Mutating a helical minibinder against a UPF0149 family protein

A tyrosine on a helix, with acidic side chains nearby, is the landmark of this site on a UPF0149 family protein from Endonucleobacter. The binder is a 63-residue minibinder with two helices. All structures and binding outcomes here are computed predictions, untested in any assay.

Target (possibly one domain of the protein): MSGNQSNESNVSFNELANMLAKINCSHCPSEIQGTLCGQLSAGLRFSATQWLQYASCMLDDKNLNNNCKSLISRLYTVTLEQLEDPDFPIALMLPDDNKAIQLRTEALGIWCQSFLSGFGEGQVKEPLNDDIKEVLQDFSNIAQIENSINESENAERDLLEVYEYVRAALVSMFFEINHHQKLDLAVLDTLH

Starting binder: MSEEARELYEELLEEYREIMRELRELFRAIREGDSEEARREFREAGRELYELIEELMRLRRRR

Predicted structure:
Amino acid sequence: MSGNQSNESNVSFNELANMLAKINCSHCPSEIQGTLCGQLSAGLRFSATQWLQYASCMLDDKNLNNNCKSLISRLYTVTLEQLEDPDFPIALMLPDDNKAIQLRTEALGIWCQSFLSGFGEGQVKEPLNDDIKEVLQDFSNIAQIENSINESENAERDLLEVYEYVRAALVSMFFEINHHQKLDLAVLDTLH
Amino acid sequence: MSEEARELYEELLEEYREIMRELRELFRAIREGDSEEARREFREAGRELYELIEELMRLRRRR
């Protein structure tokens, strides 16, 4: 089956970037999705009203017209659905593959920096396990390595490898914190 | 979730953590060096990780 996928469910990078430009917002879509993914991974959940309030504040309290609000609301719903459903894997919100490598690499760095910021807003109490700490360290390092990728002889391959690591780490960290951590491990330890 | 499903879940969880650690180590090795073998292993570990996460999520949905 070739898949009869609904086109209205996704939020594209260009669609969001164009809307942000119309309201004179300097933030890029990668920053918004990165922040959201960090928040969701840390266990934060928003009502529709709370998310729109947060997004407005993140976008310098700009007047979000109804189209922008609809798009930003849909970004939340789709992103959470993609993180929770193995049949619809998430794609990192980056410029299209036909854009210059420098733009895509910069956006990935912004995505990772924004993830760290959003994750820090969650109140994931200690202790974070060592695997999560290592991923957060990698995201911090990736936010600072775009120049080395851009100067590489194999920049497209390097970017793809970093992209796939970030995506796998995101899915793993979301799962570890939101689906695994809710098991009663104390009871399991007692039973053996 | 049945007791047998819970035990399978815990076994897959341990395997997923091992593969995630391997993926992270391969990623860091690739960024520090230039080995085609490490790149092949990285791609394979990534595929295995996604398969494990998919199975773990399916087992959780039965709760």

That tyrosine is the target's Y165. Mutations are always in the binder, and each variant is built on and compared with the incumbent, the best design so far.

1. F27M is computed to be strongly unfavorable. F27, on the binder's first helix, rests against target I142, V162 and Y165; with methionine, the binder cannot be placed with confidence. A flexible chain is probably a poor substitute for a flat ring in this hydrophobic patch. The starting design remains the incumbent.

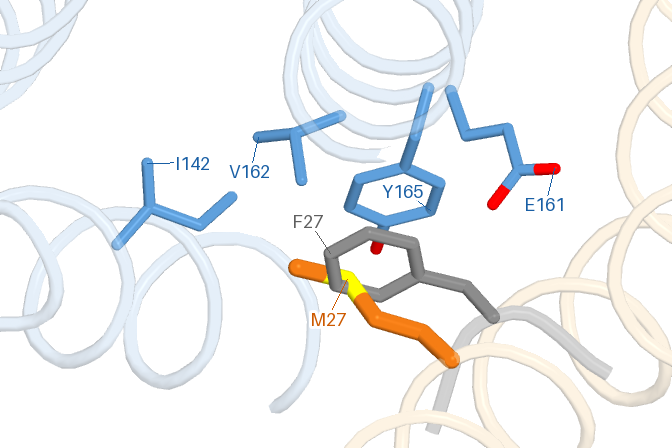
F27M beside target I142, V162 and Y165, with the old side chain gray, the new one orange and target residues blue. Throughout, dashed lines are the polar contacts of just the one model drawn; a bond that most other predictions lack is treated as absent in the text.

2. With R28K+R31S, predicted affinity falls. On the first helix, R28 forms salt bridges with target E134 and D138, while R31 pairs with D158 and hydrogen-bonds to S148. Neither replacement holds a lasting contact. Arginine's reach plausibly suits this acidic surface, but the two mutations cannot be judged separately here, and both are dropped.

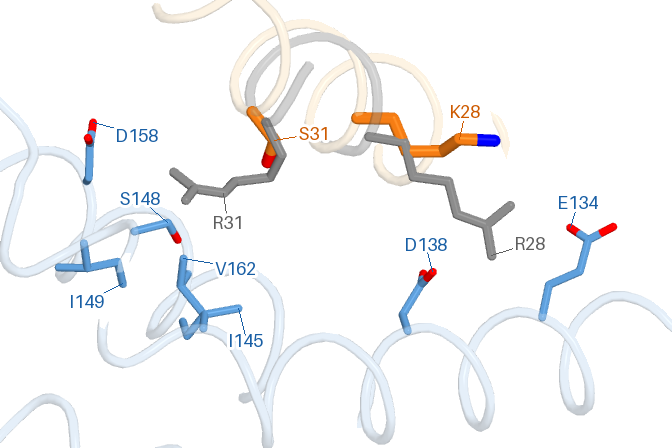
R28K+R31S near target E134, D138, S148 and D158.

3. R39N leaves predicted affinity about level. R39, on the second helix, forms salt bridges with target D158 and E161 but also lies near the like-charged R157. Asparagine has just a hydrogen bond to E161. Lost attraction and relieved repulsion may cancel, and the incumbent stays.

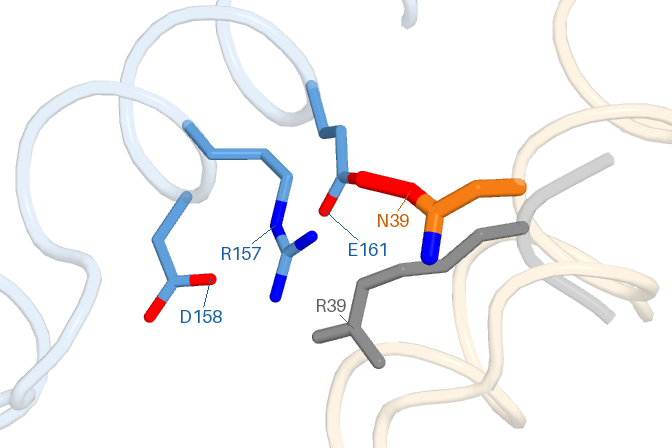
R39N with target R157, D158 and E161.

4. The predicted effect of R21D+Y50L is strongly negative. On the first helix, aspartate turns R21's salt bridge with target D131 into a meeting of like charges. On the second, leucine packs against target A168 and V171 but lacks Y50's hydrogen bond to the A168 backbone. Either change could be responsible, and neither is kept.

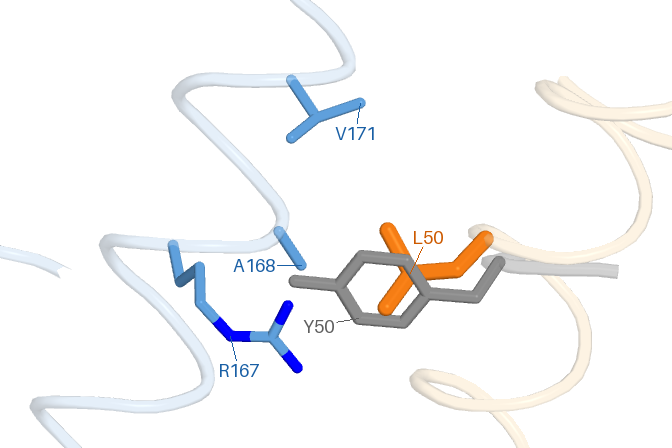
Y50L beside target R167, A168 and V171.

5. R60E is computed to be favorable. Near the end of the second helix, R60 lies against target F175 and L183 and hydrogen-bonds to the H179 backbone. Glutamate also hydrogen-bonds to H179 and packs against H179 and L183, while binder I53 gains contact with F175. These similar contacts do not clearly explain the gain, though shedding a positive charge from the arginine-rich tail may help. This variant becomes the incumbent.

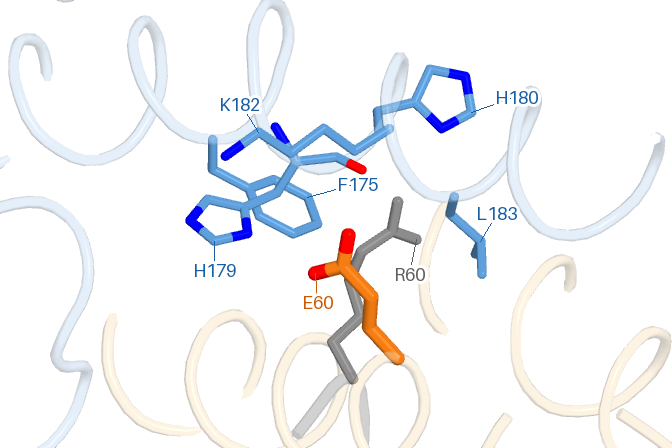
R60E among target F175, H179 and L183.

6. Predicted affinity falls sharply with R24V+I53M. R24, midway along the first helix, pairs with target D131 and lies across E134 and Y165, whereas the short, uncharged valine only grazes that surface. On the second helix, methionine keeps I53's contact with target V171 but loses F175. Both losses may contribute, and the pair is discarded.

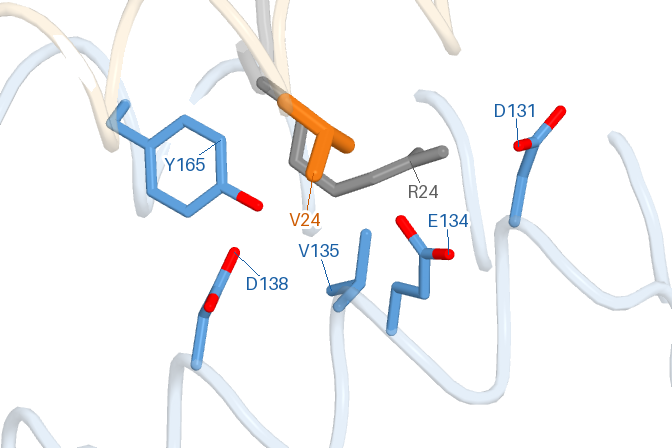
R24V near target D131, E134, D138 and Y165.

7. F42L has a large negative predicted effect. From the second helix, F42 packs against target E161 and Y165. Leucine hardly reaches E161 and loses Y165, which suggests that a ring is needed to span this gap. F42 stays.

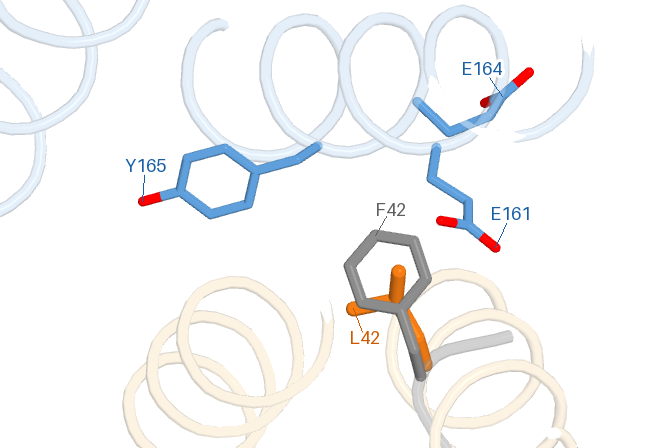
F42L facing target E161, E164 and Y165.

8. F27W+F42L is computed to be highly unfavorable. Both phenylalanines that meet target Y165 are replaced, and no reliable bound arrangement emerges. Tryptophan may be too bulky, but F42L alone already carries a large predicted penalty, so the effect of F27W is unresolved. The incumbent is unchanged.

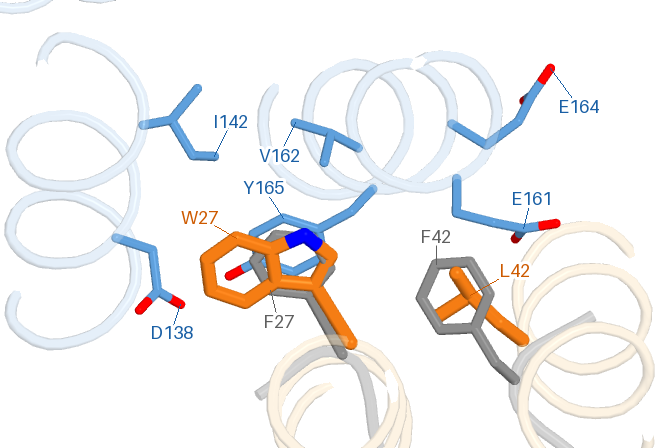
F27W+F42L around target I142, E161, V162 and Y165.

9. For R6H, the predicted effect is neutral. R6, early in the first helix, has no persistent partner on the target. Histidine reaches target V187, while binder E10 comes near the like-charged target D184. This edge of the interface appears to matter little, and the mutation is not adopted.

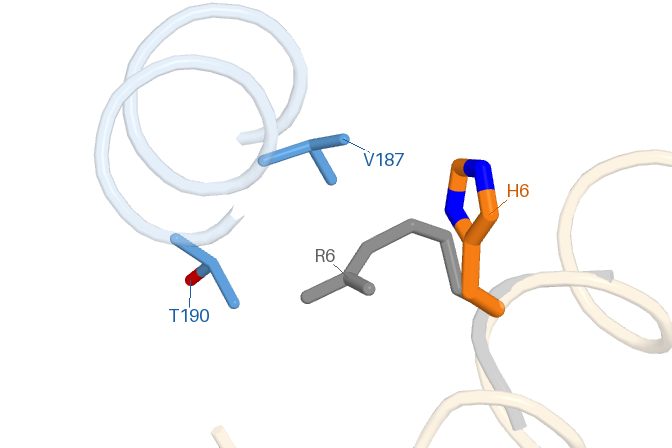
R6H near target V187 and T190.

10. Predicted affinity falls with R31H. In the incumbent, R31 forms a salt bridge with target D158 and packs against V162; the shorter, mostly neutral histidine only brushes them. A new salt bridge between binder D34 and target R157 does not make up the difference. A long, positive side chain seems preferred, as variant 2 also suggests, and R31 is retained.

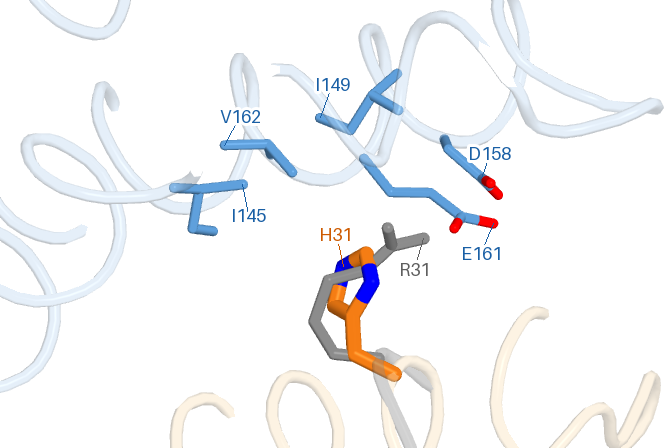
R31H beside target D158 and V162.

11. Y16Q is computed to be roughly neutral. Y16, on the first helix, hydrogen-bonds to target S172 and packs against S172 and F175. Glutamine keeps a hydrogen bond to S172 and gives up the packing, while binder Y9 picks up F175. The ring appears dispensable, but the incumbent stands.

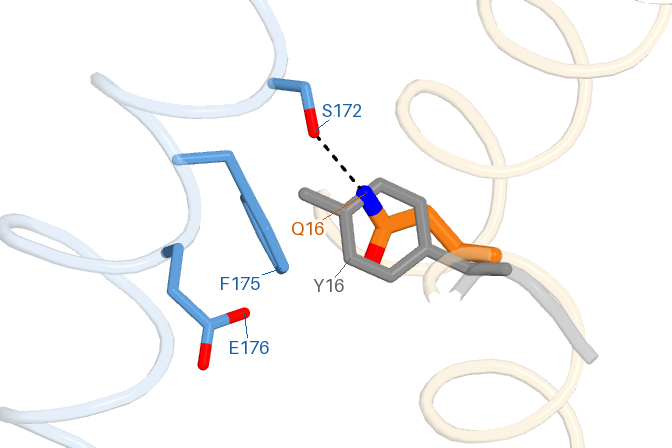
Y16Q with target S172, F175 and E176.

12. The predicted effect of R39D is negative. Arginine's salt bridges with target D158 and E161 vanish, and aspartate places its negative charge against E161. Since neutral asparagine is tolerated here, repulsion is a likelier cause than the missing bridges. R39 stays.

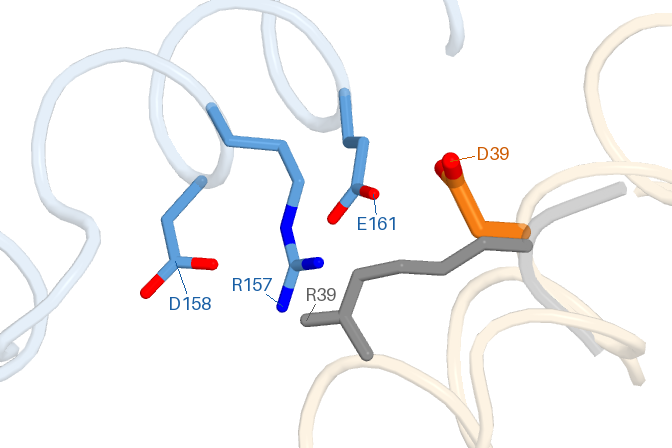
R39D next to target R157, D158 and E161.

13. With F27L, predicted affinity falls steeply. Leucine still meets target V162 and Y165 and adds E161, but loses phenylalanine's contact with I142; binder L23 also loses Y165. Taken with F27M, this suggests that the patch needs the ring's shape as well as its hydrophobicity. The mutation is dropped.

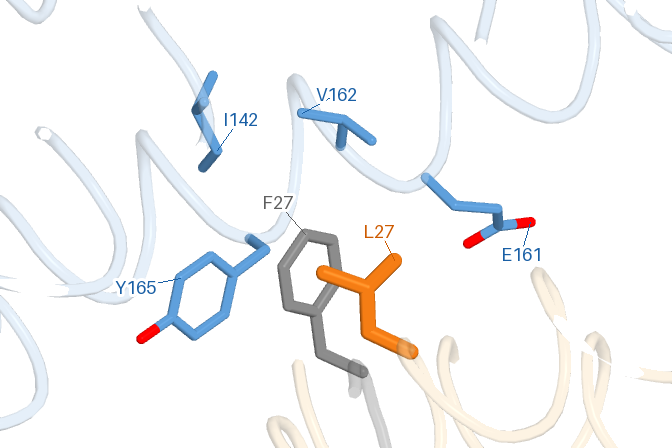
F27L among target I142, E161, V162 and Y165.

14. R28Q makes little difference to predicted affinity. R28's salt bridges with target E134 and D138 give way to a faint contact with D138. Binder R24 switches from target D131 to those two acids, which may compensate. The same switch occurs in variant 2, making R31S the likelier source of that decline. The incumbent stays.

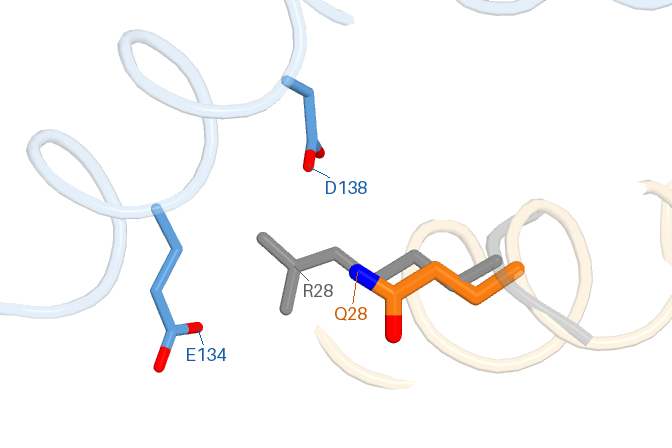
R28Q near target E134 and D138.

15. M20T is computed to have almost no effect. M20, on the first helix, lies against target A169 and S172, while the smaller threonine scarcely reaches S172. That packing apparently contributes little, and the mutation is not carried forward.

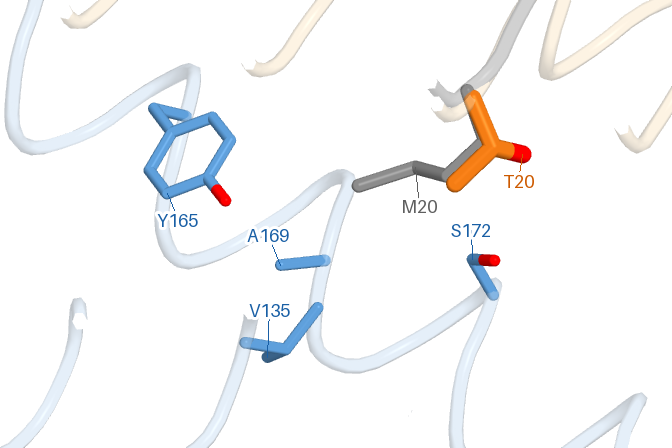
M20T facing target Y165, A169 and S172.

16. Predicted affinity rises with Y16R+E54A. Like tyrosine, R16 hydrogen-bonds to target S172 and packs against F175, and it adds a salt bridge with E176. On the second helix, alanine keeps E54's contact with target P86 while removing a negative charge near D87. Both changes plausibly suit an acidic target, but neither is tested alone. This variant becomes the incumbent.

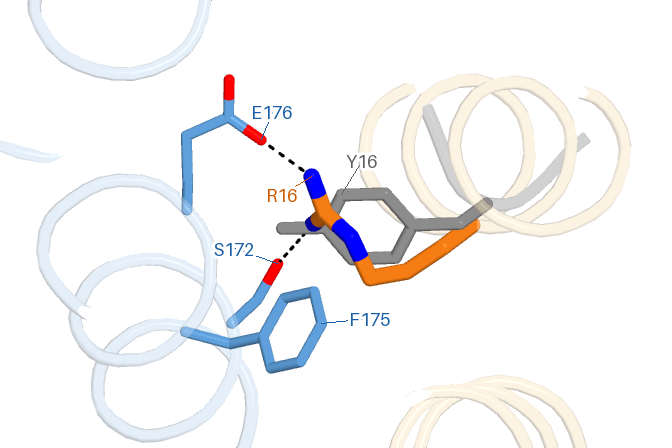
Y16R with target S172, F175 and E176.

17. G46L+E60L leaves predicted affinity essentially unchanged. On the second helix, leucine reaches target E164 where G46 has no stable contact. L60 trades glutamate's hydrogen bond to target H179, and its packing on F175 and H179, for packing on K182 and L183. The mutations may offset each other, or each may matter little. Neither is kept.

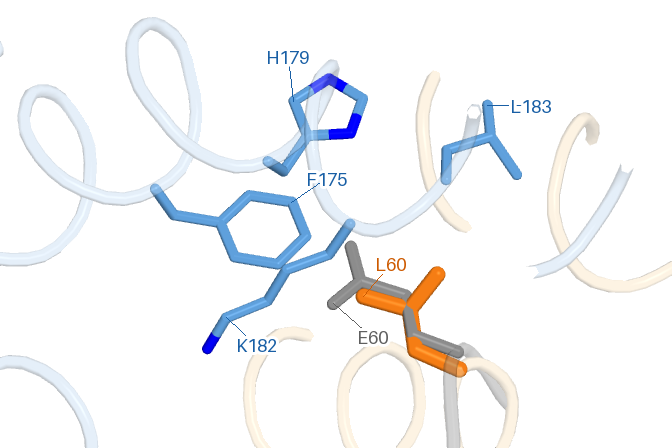
E60L among target F175, H179, K182 and L183.

The best design overall is variant 16, which carries Y16R+E54A+R60E. It is predicted to bind better than the start, and its interface is modelled with confidence.

Final binder: MSEEARELYEELLEERREIMRELRELFRAIREGDSEEARREFREAGRELYELIAELMRLERRR

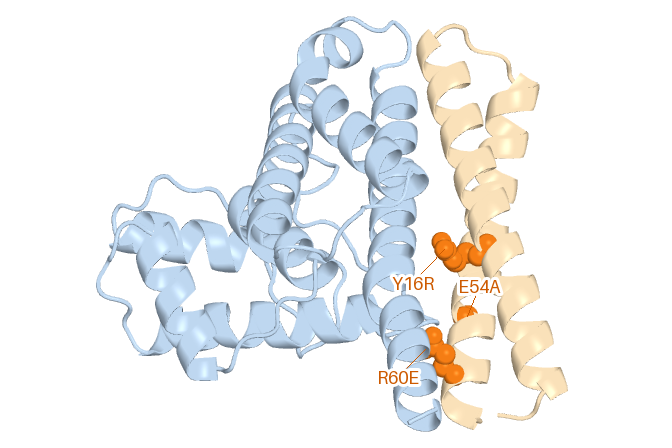
The whole final complex, with the target pale blue, the binder pale orange and side chains that differ from the start as orange spheres.

The predictions favor phenylalanine at binder positions 27 and 42, both against target Y165, with F27 also reaching I142 and V162. Leucine at either position, or methionine at 27, is computed to be very costly. They also favor arginine at 31, facing target D158. Binder R21 and R24 near target D131, and Y50 and I53 near A168 and V171, are worth preserving, although the evidence comes only from paired mutations.

The predicted gains come from glutamate in place of arginine at binder position 60, beside target H179, and from arginine at 16, facing E176, combined with alanine at 54. Binder positions 6, 20 and 28 tolerate the single substitutions tried, and 39 accepts a neutral polar residue. The predictions argue against acidic side chains facing the target's own acids, most clearly at E161 and possibly at D131 and D87.